# Mutating a minibinder against a bacterial nucleotidyltransferase domain

The target is a bacterial polymerase beta nucleotidyltransferase domain-containing protein.

Target sequence: MDIQTIKQKTTPLFQRYNVRKAALFGSVARGETQTGSDIDILVEMGKGRAFDFFSLQEELAERFGRRVDLVEYVALRPELKDSILADAVTVYESKP

Starting binder: SIYAGYMKELRKLMIILRDKLRYEVEVKGREDQADNLEDLEKMIVLAEKVETLIQAFQLMRRIKMALEQVEVDKKLVNEAIKVIEKIEKLLQ

This is the structural model for those sequences.
Amino acid sequence: MDIQTIKQKTTPLFQRYNVRKAALFGSVARGETQTGSDIDILVEMGKGRAFDFFSLQEELAERFGRRVDLVEYVALRPELKDSILADAVTVYESKP
Amino acid sequence: SIYAGYMKELRKLMIILRDKLRYEVEVKGREDQADNLEDLEKMIVLAEKVETLIQAFQLMRRIKMALEQVEVDKKLVNEAIKVIEKIEKLLQ
Repeated sequence: MDIQTIKQKTTPLFQRYNVRKAALFGSVARGETQTGSDIDILVEMGKGRAFDFFSLQEELAERFGRRVDLVEYVALRPELKDSILADAVTVYESKP
Repeated sequence: SIYAGYMKELRKLMIILRDKLRYEVEVKGREDQADNLEDLEKMIVLAEKVETLIQAFQLMRRIKMALEQVEVDKKLVNEAIKVIEKIEKLLQ
């Protein structure tokens, strides 16, 4: 699955959930795709309900038919942050 | 473990708050709290399923957000937030 297809599938959900920005990381960002591999997505959530993070993760998984590991930027451990961000590919950014 | 003990305490406090909030919504008609009740119920279920440190940290942040919106028993809300803060320190 290529980046453009991922952008097309995810943008309506990111808009609905008021996401500020999102990026692919992990194997899908590196182009290392296996059947059934999880899709790793970094997200900065905007204004919304407390449960919205988990609802977004479930809807993304439904849209892809695969597990989605959604991670907030603020939840990245400092020791992993540089390596994860080095591979990250931005797929969504809301306008100010 | 200390983490498991705090998680058990948090779930207990959340269940008490859920029951009190449900009474406010369903009996006293606090419809403005219905979304908060729904979110709290779902968070209680998720708290049983957490597997990784990152998942736990993200869940704690979201539970704290949910509890800050709950308009019942503020002393118990504050107690639950204090437990969350202890859990967050263990996860850092």

All structures and binding outcomes here are computer predictions, and none has been measured.

## M43A and L53Y

Binder M43, on helix 2, rests against target A50, F51 and F54, while L53, on helix 3, grazes target R77. Changing them to alanine and tyrosine is predicted to weaken binding. A43 reaches only F51, and Y53 leans on R77. The variant doesn't separate the two effects, and the starting binder remains the working design.

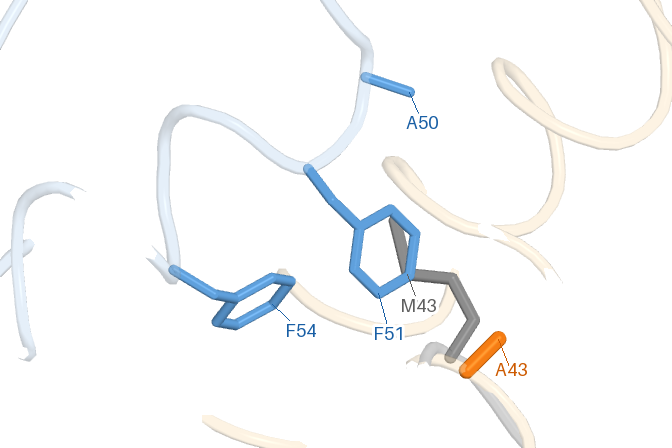
M43A beside target A50, F51 and F54, with the old side chain gray, the new one orange and target residues blue. Throughout, dashed lines are the polar contacts of just the one model drawn; the text counts only contacts that most of the models share.

## R62Q

On helix 3, binder R62 lies against target F53 and F54 and forms a salt bridge with E72. With glutamine here, the complex is predicted to be much less stable. Q62 keeps the aromatic contacts, but the bridge goes, as do binder Q58's hydrogen bonds to the target backbone. Losing these polar anchors probably explains the drop.

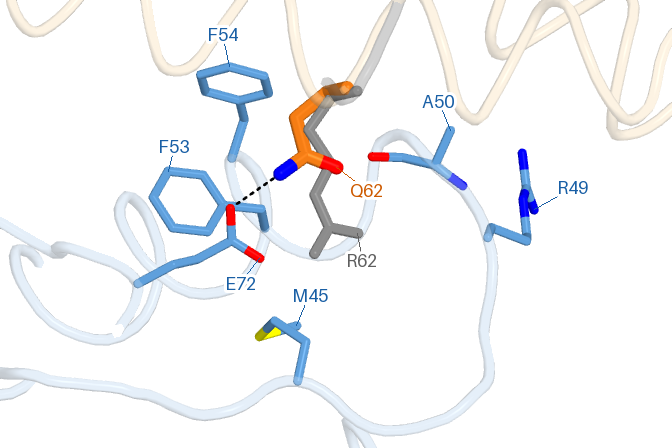
R62Q near target F53, F54 and E72.

## D39E and M43R

Binder D39, on helix 2, pairs with target R49 and touches F51. This variant lengthens it to glutamate and puts arginine in place of M43, next to the target's phenylalanines. Predicted binding falls sharply. The model can't place the binder reliably, so there are no contacts to interpret.

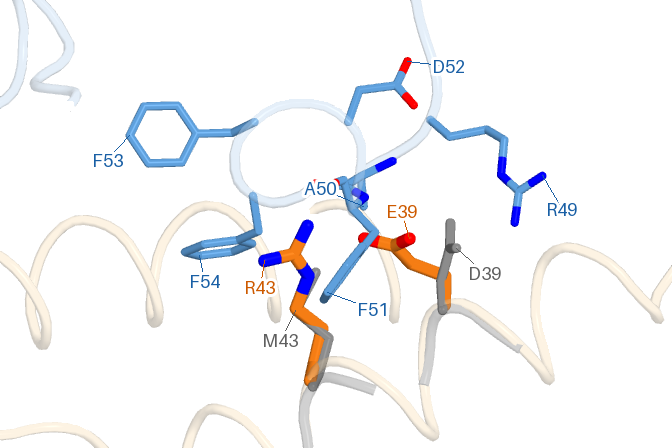
M43R and D39E near target R49, A50, F51 and F54, with the variant overlaid on the earlier pose.

## L46R

Binder L46, further along helix 2, contacts target F54. Arginine leaves predicted binding essentially unchanged and isn't kept. R46 still meets F54 and adds a salt bridge to target E58, suggesting that this position has room for a charge but gains little from it.

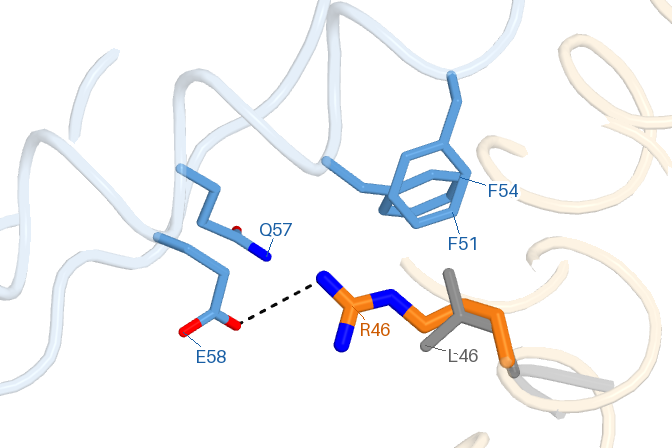
L46R near target F54 and E58.

## L59Y and R62L

Binder L59 meets target F54 from helix 3, close to R62 and its bridge to target E72. Substituting tyrosine and leucine, respectively, is predicted to destabilize the complex greatly. No dependable pose emerges, and either mutation could be responsible.

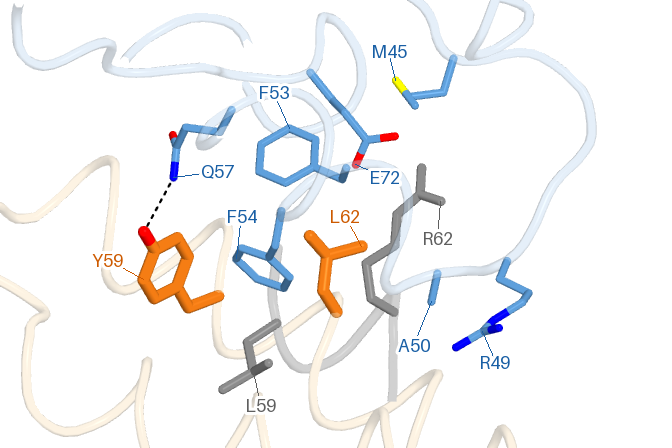
R62L and L59Y near target F53, F54 and E72.

## M43G

Glycine removes the binder side chain that spans target A50, F51 and F54. The variant is predicted to bind about as well as the working design, which stays in place. G43 hardly reaches F51, but binder L59 now touches that ring, and binder Q55 hydrogen-bonds to target Q57 and the L70 backbone. These contacts may make up for the methionine.

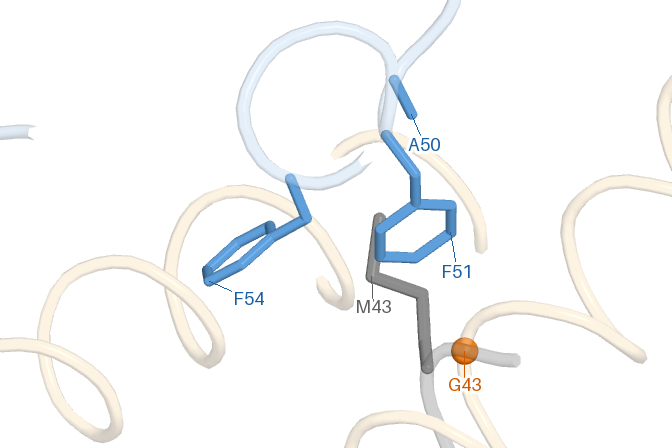
M43G beside target A50, F51 and F54.

## K42W

Binder K42, on helix 2, lies along target F51. Tryptophan is predicted to bind far worse. W42 still touches F51, but binder D39 loses that ring and M43 loses target A50. The bulky indole may be pushing its neighbors out of position.

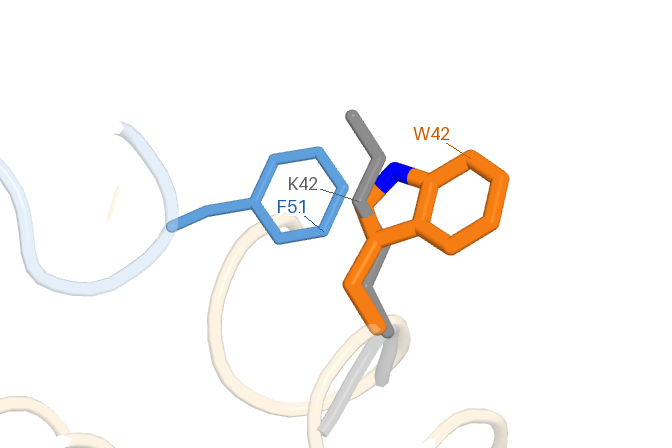
K42W beside target F51.

## L59N and L91V

Asparagine replaces binder L59 against target F54, and valine replaces L91, which brushes target R77 from helix 4. Together they strongly destabilize the predicted complex. N59 stays against F54, while V91 makes no lasting contact. A polar amide is plausibly a poor partner for the ring, though the valine may contribute too.

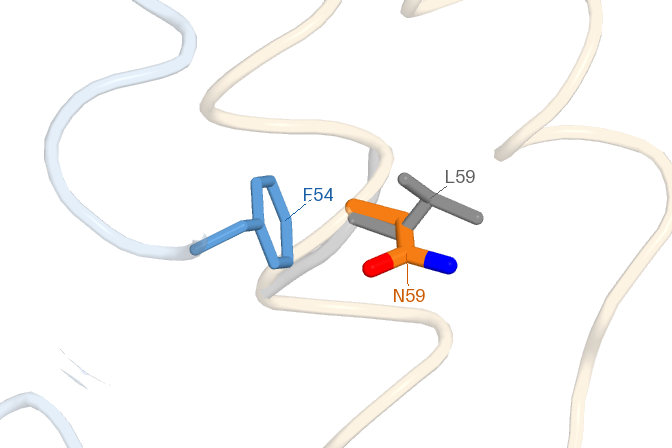
L59N beside target F54.

## M43R and L59F

Binder M43 and L59, which both touch target F54, become arginine and phenylalanine. The model predicts a large loss of binding. The pose shifts: R43 hydrogen-bonds to the target A50 backbone, F59 has no steady partner, and binder E38 and D39 lose their salt bridges to target R49. The pair seems not to fit the original arrangement.

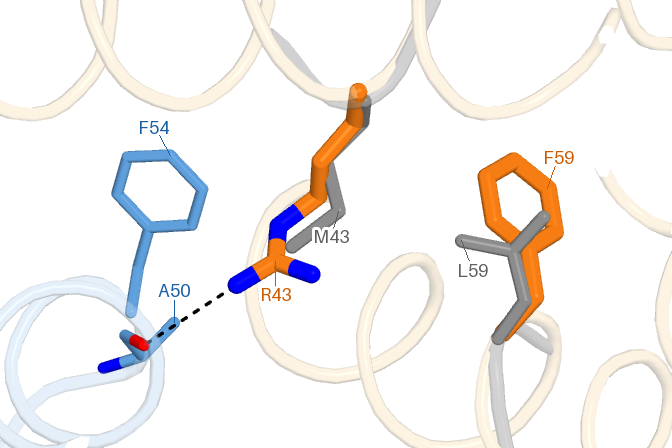
M43R and L59F near target A50 and F54, with the old binder overlaid on the new pose.

## M43R

Here arginine alone replaces binder M43 against target A50, F51 and F54. Predicted binding is far worse, and the pose is uncertain. Since glycine is tolerated, the likely problem is a long, charged side chain in a nonpolar patch. That could also account for both earlier variants containing M43R.

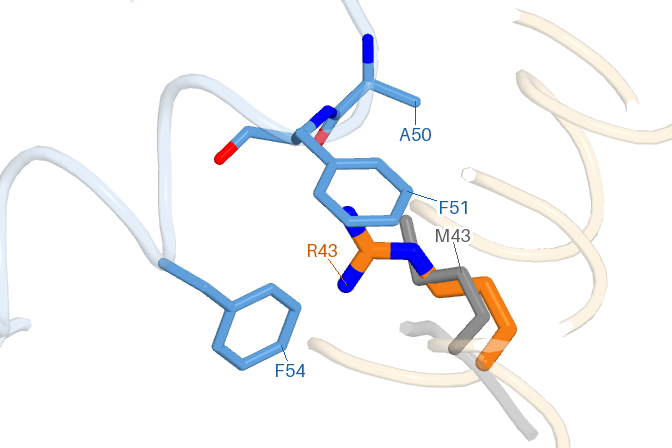
M43R beside target A50, F51 and F54.

## K42V and R62F

Valine replaces binder K42 beside target F51, and phenylalanine replaces R62, the partner of target E72. This combination is predicted to destabilize the complex severely. V42 still meets F51, and F62 touches target A50, F53, F54 and E72 but cannot form a salt bridge or side-chain hydrogen bond. That may matter, although K42V isn't tested alone.

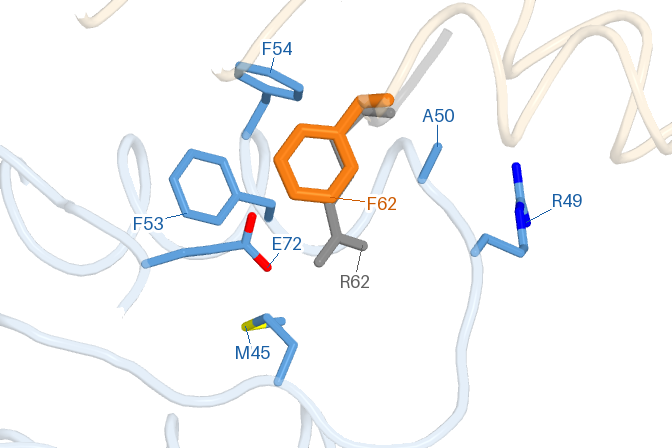
R62F near target A50, F53, F54 and E72.

## D39E and R62H

Binder D39 and R62, which form salt bridges with target R49 and E72, become glutamate and histidine. The variant is predicted to bind better, and it becomes the working design.

E39 keeps the R49 bridge and adds hydrogen bonds to the backbone of target A50 and F51. Binder N36 now bonds to R49 as D35 lets go. H62 sits against F53 and F54 while hydrogen-bonding to E72 and the A50 backbone. A ring that also makes polar bonds seems suited to this mixed surface, but this variant alone can't divide the credit.

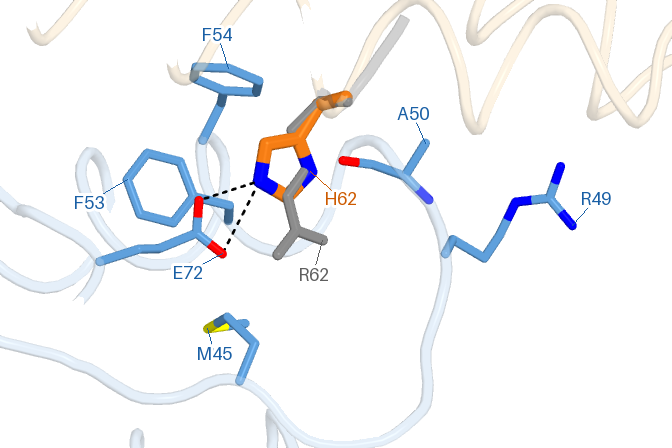
R62H near target A50, F53, F54 and E72.

## E39M

Binder E39 now holds target R49 and the neighboring backbone. Swapping in methionine is predicted to cost a great deal of stability. M39 touches A50 and F51, but the salt bridge and hydrogen bonds vanish, along with binder N36's bond to R49. The negative charge appears to be what counts.

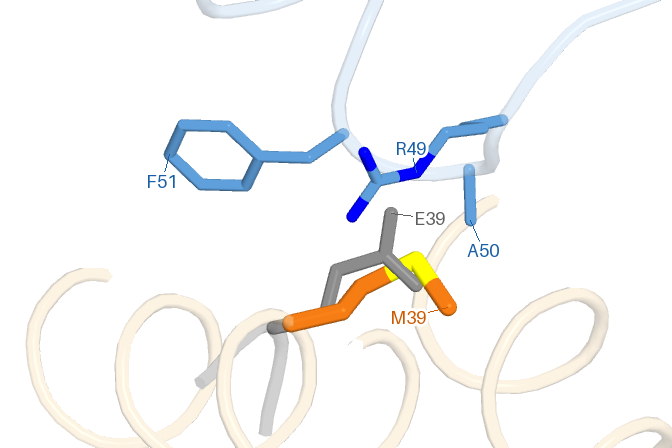
E39M near target R49, A50 and F51.

## L59H

Histidine takes the place of binder L59 against target F54. Predicted binding is worse. H59 still touches F54, so the contacts alone don't explain it. Leucine's shape and nonpolar surface may simply fit best, consistent with the other substitutions here.

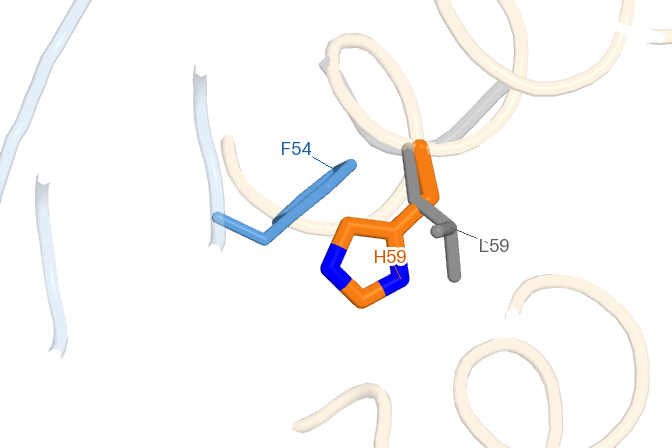
L59H beside target F54.

## E39S and E51D

Serine replaces binder E39, the partner of target R49, and aspartate replaces E51, a binder loop residue that skims target R67. The pair is predicted to bind much worse. S39 only grazes F51, and salt bridges from binder D51 to R67 and D35 to R49 don't rescue the variant. As with methionine, losing the acid at 39 is the likely cause.

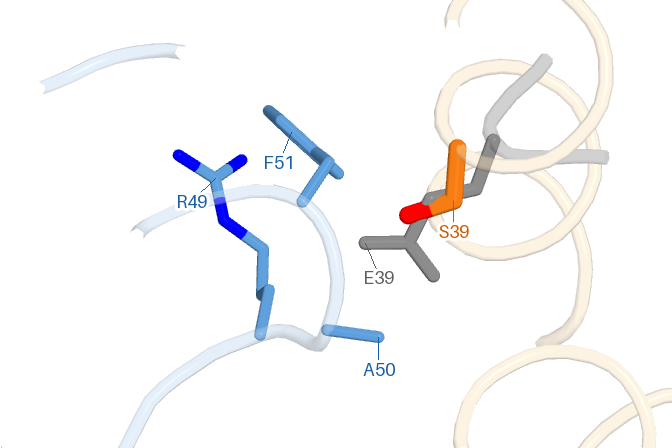
E39S near target R49, A50 and F51.

## E39D

Binder E39, bonded to target R49 and the adjacent backbone, reverts to aspartate. The predicted stability hardly moves, and the working design keeps E39. D39 retains the salt bridge without the backbone bonds, and binder D35 returns to R49. Either acid seems to serve, which points to R62H as the main source of the earlier gain.

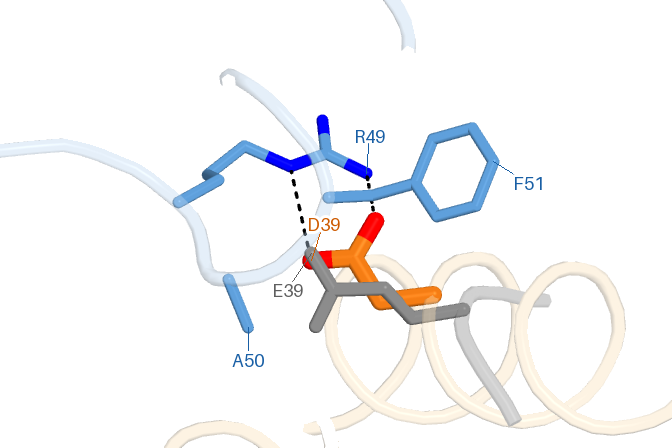
E39D near target R49, A50 and F51.

## A66L

Binder A66, on helix 3, makes only glancing contact with target A50. Leucine is predicted to stabilize the complex and is carried forward. L66 lightly touches target R49 and A50, while binder E39 loses its contacts with A50. These changes don't clearly explain the gain, though leucine may help cover the interface edge.

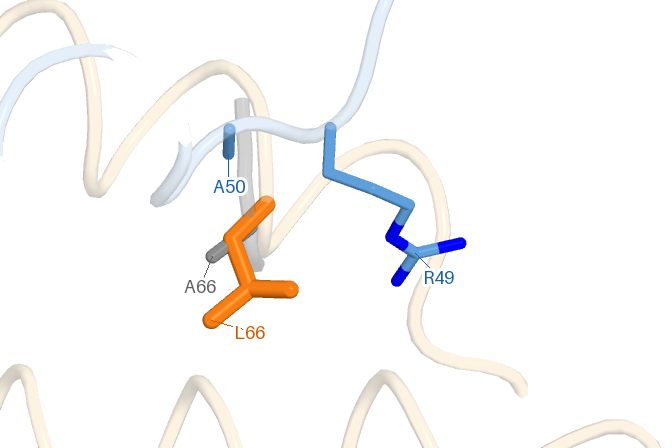
A66L near target R49 and A50.

## The final design

The best design carries D39E, R62H and A66L. It is predicted to bind far better than the starting binder, with a confidently modelled interface.

Final binder: SIYAGYMKELRKLMIILRDKLRYEVEVKGREDQADNLEELEKMIVLAEKVETLIQAFQLMRHIKMLLEQVEVDKKLVNEAIKVIEKIEKLLQ

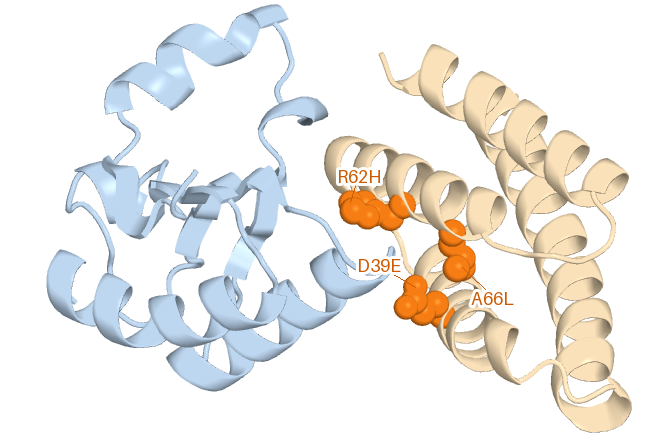
The final complex, with the target pale blue, the binder pale orange and the mutated side chains as orange spheres.

## What this target wants

The predictions favor binder helices 2 and 3 covering target F51, F53 and F54, with polar anchors at R49 and E72. Binder position 39 wants an acid, either aspartate or glutamate, to pair with R49. Position 62 does best with histidine, which contacts the aromatic rings and hydrogen-bonds to E72. Leucine is favored at 59, against F54, and over alanine at 66.

Binder Q58 bonds to the backbone of target L70 and E72, and R61 forms a salt bridge with E72, though neither was mutated. Positions 43 and 46 allow some freedom, tolerating glycine and arginine, respectively.

The predictions argue against arginine at 43, tryptophan at 42, an uncharged residue at 39, and losing the polar link from 62 to E72. Polar or aromatic replacements at 59 also look unfavorable, although only histidine was tested alone.